Interviewer: The target is a bacterial HEPN domain-containing protein: MNTHVEKWLNYAKADLEAAEVLVTHPKSFYSYQLTVLHCHQAIEKILKTFIVSNGGMPKKVHNLIYLLQESGLKLSKEIEEYVATLNPHYQPARYPDITYKGPILRYNEKTAKEHFKNTKEAFECIEKNIIQKK

The starting nanobody, numbered sequentially like the target, is: QVQLVESGGGLVQAGGSLRLSCVVSGSGVRILNAGWYRQAPGKQRELVAAIDLFGSTAYVDSVKGRFTISKDNAKKTVYLQMNSLKPEDTADYFCNLLISTSLIEYVWGQGTQVTVSS

Modelled complex:
Amino acid sequence: MNTHVEKWLNYAKADLEAAEVLVTHPKSFYSYQLTVLHCHQAIEKILKTFIVSNGGMPKKVHNLIYLLQESGLKLSKEIEEYVATLNPHYQPARYPDITYKGPILRYNEKTAKEHFKNTKEAFECIEKNIIQKK
Amino acid sequence: QVQLVESGGGLVQAGGSLRLSCVVSGSGVRILNAGWYRQAPGKQRELVAAIDLFGSTAYVDSVKGRFTISKDNAKKTVYLQMNSLKPEDTADYFCNLLISTSLIEYVWGQGTQVTVSS
């Protein structure tokens, strides 16, 4: 694994670790919002890592559906469906990207824990495809 | 092509109930995330209720305890049960669904009008 890909992977892992800390040691309900934001960011970055590992240049976007399609990565239908549900959690009000047009759930302990569990599963699956040189 | 058909709106007296439905056309459709939004004249569209892939729900404070969102993938339908309706609930109601077929995409309904008279 070259240094460029390793740097991308480490940034993606940092977001997953942040999500875990926030969901297991919350300080407020904002911790649950941040858990899910970091889940989104972990998946965004691991998908970009996969694209880079195959010699591609990932688009500078936060749309996970687009990135999954761009990557050409073949995941189970269930994982792809989960990844798509993360899309609205990037908080599009901070970026004038009109591709975020879905319902945004209120954040709580239950939904944050479900997101972390499913994000970790998806993340590990994508990581195996990077390490195993698919 | 996937289409959404909303129904169940209408005129109702304060304190009454309505059940909105949002039906997805097509075979092999799964509803992942769903939300009901509303827009009153001169107001910004707001999320009213949402249900996620896991069945977890969320509501804006003004409707908690009165409105219930549910989904039924066998019927390809999302519901909004609206009880104890108030005049301030008067709005156009829209469903927005994240659906899975051969593609995964968001689809909006065309809206259904709810009018609550005092």
């Amino acid at each position: 694994m070259n240094t460029h890909v390793e740097k991308w992977l480490n940034y993606a892992k940092a977001d997953l670790e942040a999500a875990e800390v926030l969901v297991t040691h919350p300080k407020s309900f904002y911790s649950y919002q941040l858990t899910v934001l970091h889940c989104h960011q972990a998946i965004e970055k691991i998908l970009k890592t996969f694209i880079v590992s195959n010699g591609g240049m990932p688009k500078k976007v936060h749309n996970l559906i687009y990135l999954l399609q761009e990557s050409g990565l073949k995941l189970s239908k269930e994982i792809e469906e989960y990844v798509a549900t993360l899309n609205p959690h990037y908080q599009p009000a901070r970026y004038p990207d009109i591709t975020y047009k879905g319902p945004i759930l209120r954040y709580n302990e239950k939904t944050a824990k479900e997101h972390f569990k499913n994000t970790k599963e998806a993340f590990e699956c994508i990581e195996k495809n990077i390490i195993q040189k698919k | 092509q996937v289409q959404l058909v909303e129904s169940g709106g209408g005129l109702v007296q304060a304190g009454g109930s309505l059940r909105l439905s949002c039906v997805v056309s097509g075979s092999g459709v799964r509803i992942l995330n769903a939300g009901w939004y509303r827009q009153a004249p001169g107001k910004q569209r707001e999320l009213v209720a949402a249900i996620d892939l896991f069945g977890s729900t969320a509501y804006v404070d003004s409707v908690k305890g009165r409105f219930t969102i549910s989904k039924d993938n066998a019927k390809k339908t999302v519901y909004l049960q609206m009880n104890s309706l108030k005049p301030e609930d008067t709005a156009d109601y829209f469903c927005n669904l994240l659906i899975s077929t051969s593609l995964i995409e968001y689809v909006w309904g065309q809206g259904t009008q709810v009018t609550v008279s005092s």

Designer: All structures and outcomes here come from computer predictions, and none has been measured.

Interviewer: What does S100→R/S102→G do in the nanobody's CDR3?

Designer: S100 hydrogen-bonds to target E81, while S102 only grazes target K77. The variant ranks lower than the start. R100 forms a salt bridge with target E80, but binder T101 and I104 lose their contacts, so the new charge pair may come at the expense of the loop's fit.

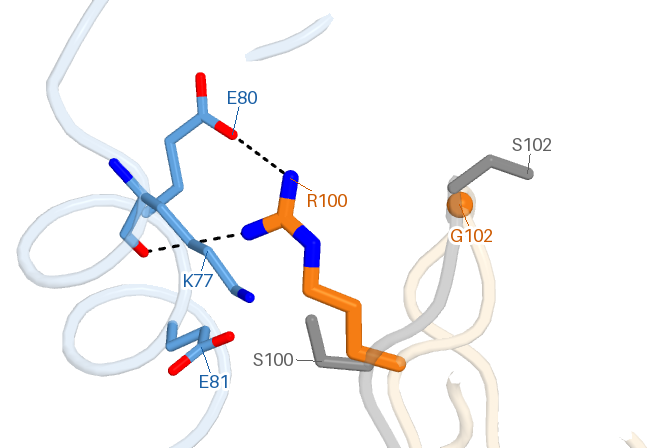
S100→R/S102→G beside target K77, E80 and E81, with old side chains in gray, new ones in orange and target residues in blue. In every panel, a dashed line is a polar contact in that particular model; the text follows the consensus of the predictions, so the two can differ.

Interviewer: What about A34→G/S102→P?

Designer: A34, in CDR1, has no stable target contact, and S102 has just that brush with K77. Predicted binding is essentially unchanged. G34 makes no lasting contact either, and proline stays at the fringe.

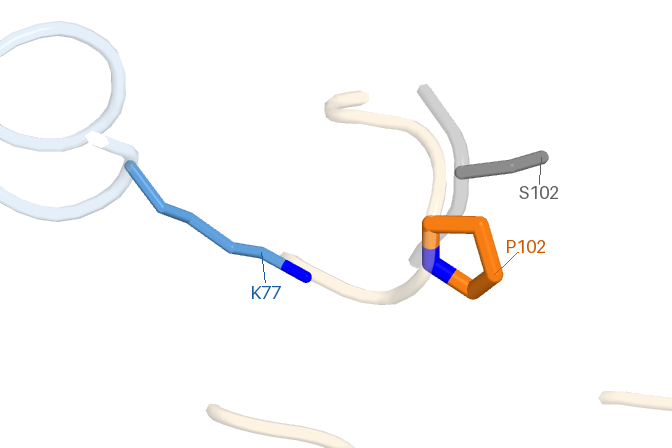
S102→P with target K77.

Interviewer: And L32→F/A34→V, both in CDR1?

Designer: L32 rests against target E81, with A34 contributing no steady contact. This is a poorer predicted binder, with no reliable placement on the target. Both side chains grow, so crowding is plausible, though neither can be singled out.

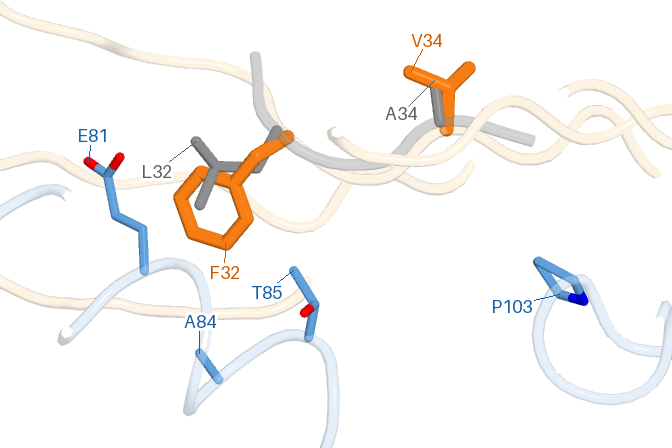
L32→F/A34→V with target E81, A84, T85 and P103.

Interviewer: How does I104→L fare in CDR3?

Designer: The binder's isoleucine lies against target E80 and E81. The variant ranks lower. Leucine keeps both contacts and adds target A84, so the contacts don't explain the drop.

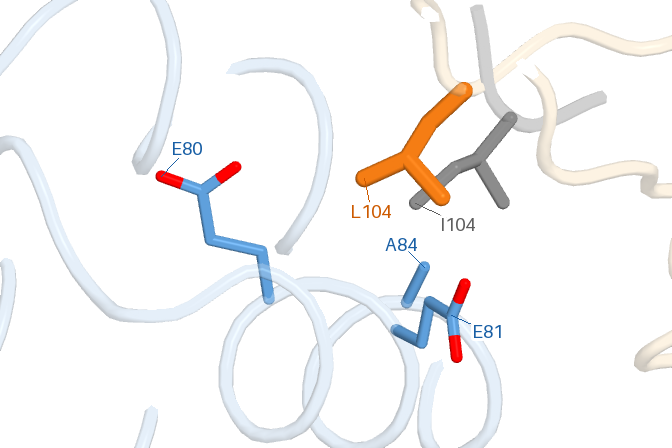
Binder I104→L with target E80, E81 and A84.

Interviewer: What happens with S102→H?

Designer: The serine skims target K77, and the ranking stays about level. Histidine also only skims it, suggesting that this position matters little.

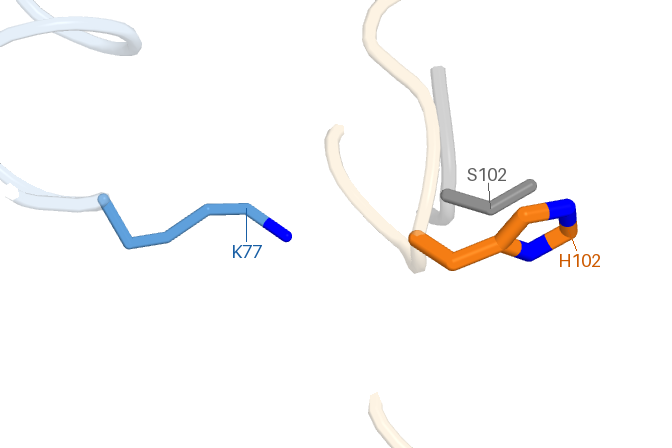
S102→H with target K77.

Interviewer: What comes of L53→I/N96→K?

Designer: L53, in CDR2, sits against target T85, and N96, in CDR3, has no stable contact. The pair is predicted to bind more tightly and becomes the best design so far. I53 still meets T85, and K96 makes no steady contact. Isoleucine's branching may fit better, but either change could be responsible.

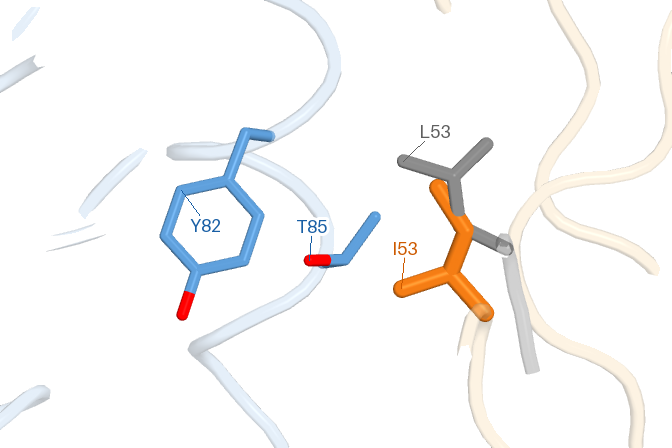
L53→I with target Y82 and T85.

Interviewer: Building on that, what does R30→H do?

Designer: R30, in CDR1, forms a salt bridge with target E81. The variant is predicted to bind more weakly. Histidine, shorter and mostly uncharged, offers only a hydrogen bond there, which probably holds the loop less well. Hydrogen bonds from binder N33 to target T85 and binder D52 to target H115 also disappear.

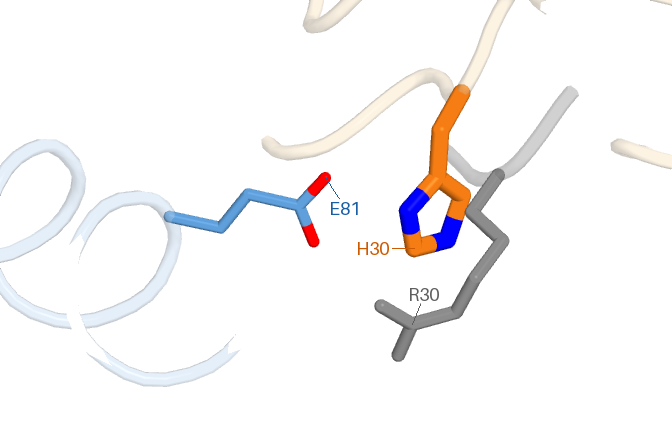
R30→H with target E81.

Interviewer: How about S56→A/T101→S?

Designer: S56, in CDR2, hydrogen-bonds to target T111, and T101, in CDR3, has a backbone hydrogen bond with target K77. This variant ranks far higher and is now the best design so far. A56 nestles against target Y107 and T111, while S101 keeps the backbone bond. The spot may suit a methyl better than a hydroxyl, although the two changes aren't separated.

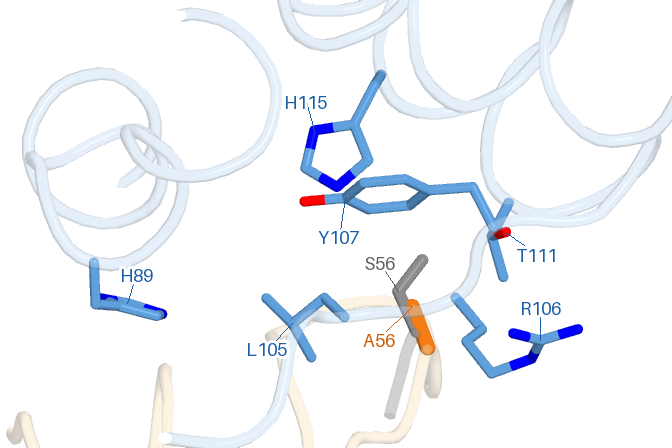
S56→A with target H89, L105, R106, Y107, T111 and H115.

Interviewer: What follows from F54→P in CDR2?

Designer: The phenylalanine ring spans target Y82, T111, E114, H115 and N118. The result is a much poorer predicted binder. Proline reaches only E114 and H115, so it likely leaves much of this surface uncovered, and it may also constrain the loop.

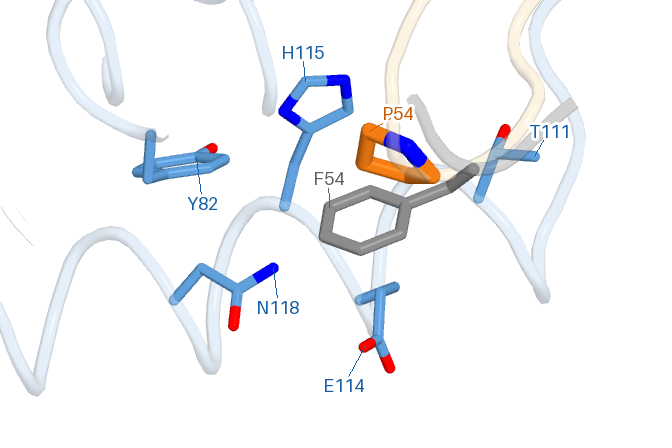
F54→P with target Y82, T111, E114, H115 and N118.

Interviewer: And L32→A?

Designer: In the best design so far, L32 touches target E81 and T85. Predicted binding is far weaker, and the nanobody has no dependable docking position. Alanine is probably too short to support CDR1 against that helix.

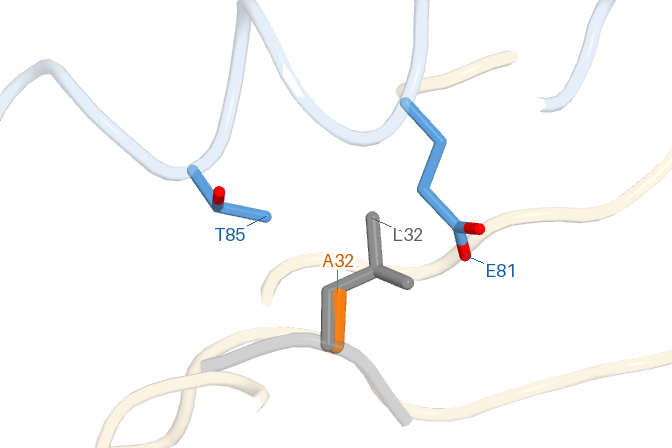
L32→A with target E81 and T85.

Interviewer: Where does I53→F land?

Designer: I53 presses on target T85. The variant ranks far lower. The ring adds a contact with target Y82, but the binder's N33 and D52 lose their hydrogen bonds, and its F54 loses target T111. The extra bulk seems to displace its neighbors.

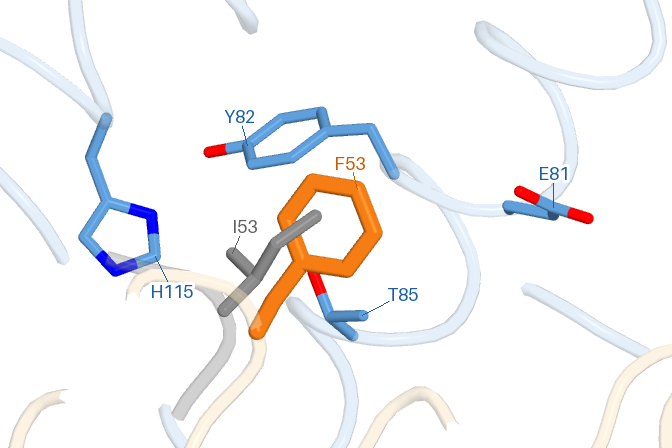
I53→F with target E81, Y82, T85 and H115.

Interviewer: What about N33→Q/S101→E?

Designer: N33, in CDR1, lies against target T85 and hydrogen-bonds to its backbone, while S101 has the backbone bond with target K77. Together the changes give much weaker predicted binding. Both bonds survive, yet binder D52, F54 and A56 each lose a contact. The longer glutamine might nudge CDR2, or the glutamate might be unwelcome near the target's acidic E80 and E81.

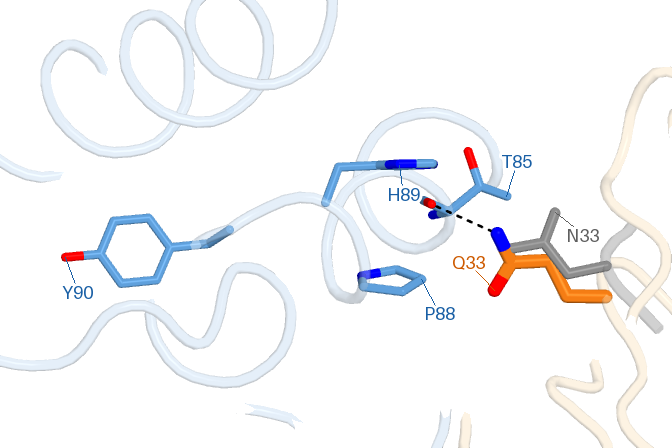
N33→Q with target T85, P88, H89 and Y90.

Interviewer: How does N33→D/G55→V do?

Designer: N33 has that bond to T85, and G55, in CDR2, lightly brushes target T111. This one ranks far lower. D33 loses the hydrogen bond, V55 finds no stable contact, and the nanobody shifts on the target. Aspartate lacks asparagine's hydrogen-bond donor, and valine may strain a turn that suits glycine; either could contribute.

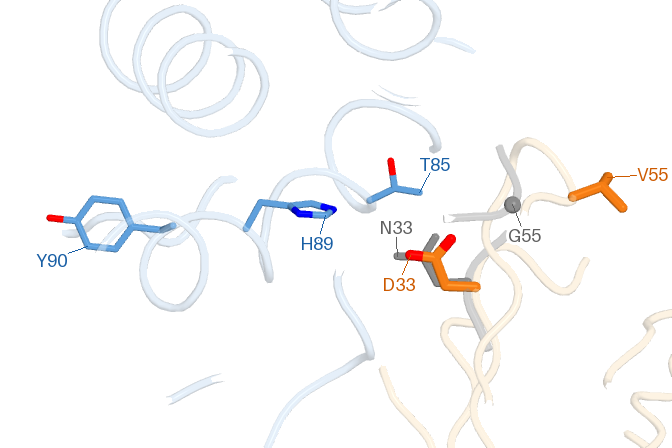
N33→D/G55→V with target T85, H89 and Y90.

Interviewer: And I53→N/T57→M in CDR2?

Designer: I53 contacts target T85, and T57 pairs backbone to backbone with target R106. It is a poorer predicted binder. Both interactions persist, so the contacts leave the cause open, though polar asparagine may be a worse partner for T85's methyl group.

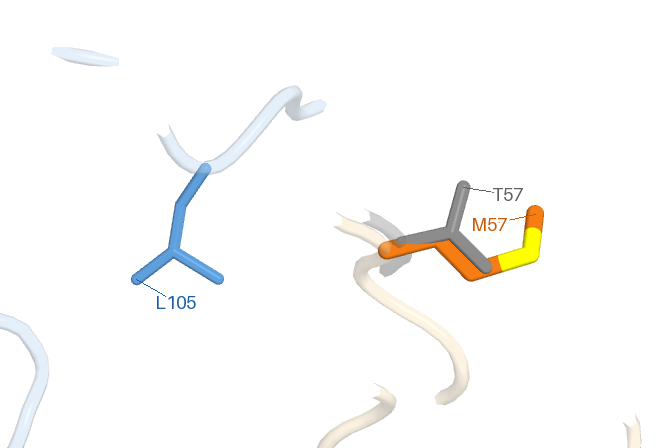
T57→M with target L105.

Interviewer: What does I53→Y give?

Designer: Again the isoleucine starts against target T85. The variant is predicted to bind far more weakly. Like phenylalanine, tyrosine reaches target Y82 while binder N33, D52 and F54 lose the same interactions, reinforcing the idea that a ring is too bulky here.

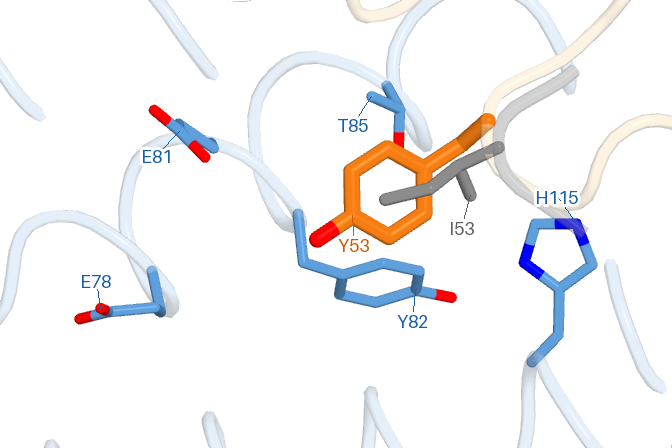
I53→Y with target E78, E81, Y82, T85 and H115.

Interviewer: What happens with A58→G in CDR2?

Designer: The alanine lies against the target's loop residues P103, I104 and L105. The variant ranks higher and takes over as the best design so far. Glycine hardly touches them, but binder framework residue V60 now meets target G102 and P103, and binder K64 no longer sits near the like-charged target R106. Removing the methyl may let that loop settle more comfortably.

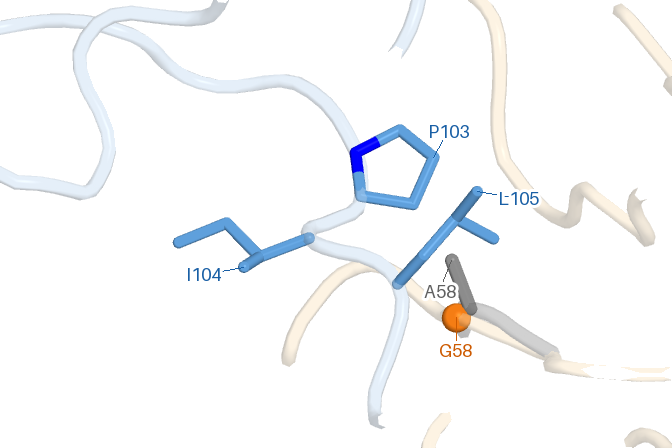
A58→G with target P103, I104 and L105.

Interviewer: How about D52→N/L98→N?

Designer: D52, in CDR2, touches target H89 and L105 and hydrogen-bonds to H115. L98, in CDR3, covers target A84 and T85. The pair ranks far lower, with no trustworthy binding arrangement. Losing the charge beside two histidines could hurt, as could making a hydrophobic contact polar.

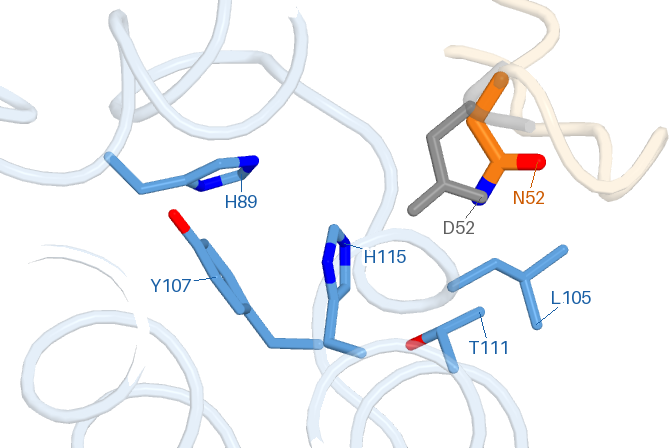
D52→N with target H89, L105, Y107, T111 and H115.

Interviewer: Which design is best overall?

Designer: The one carrying L53→I/S56→A/A58→G/N96→K/T101→S. It ranks far above the start, with a confidently predicted interface: QVQLVESGGGLVQAGGSLRLSCVVSGSGVRILNAGWYRQAPGKQRELVAAIDIFGATGYVDSVKGRFTISKDNAKKTVYLQMNSLKPEDTADYFCKLLISSSLIEYVWGQGTQVTVSS

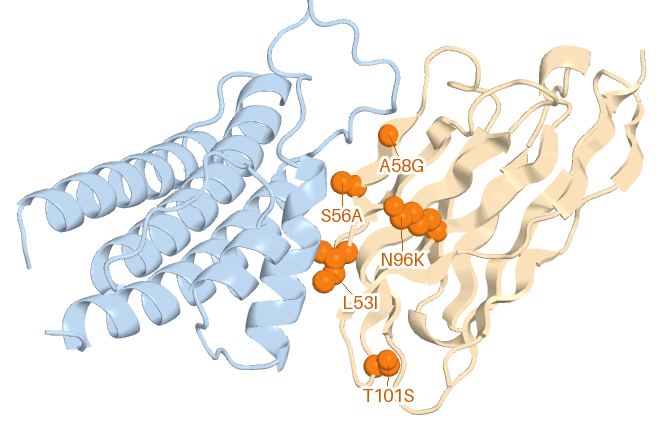
The final complex, with the target in pale blue, the binder in pale orange and side chains that differ from the start as orange spheres.

Interviewer: What does this target want from a binder?

Designer: Along the target helix bearing E81, A84 and T85, the predictions favor a binder with positively charged R30, an amide at N33 and medium-sized aliphatic side chains at L32, I53, L98 and I104. A small S100 bonds to target E81, and S101 meets target K77 through its backbone.

Toward the helix bearing H115, they favor the binder's broad aromatic F54 and hydrogen-bonding D52. Beside the target loop from G102 to Y107, they favor small A56 and G58, with T57 pairing through its backbone and framework L47 and V60 resting on target P103. The support for several of these choices comes only from paired changes.

Binder position 102 appears tolerant. The predictions argue against rings at 53, proline at 54, alanine at 32 and histidine at 30, and against extra contacts that cost the neighboring residues their hydrogen bonds.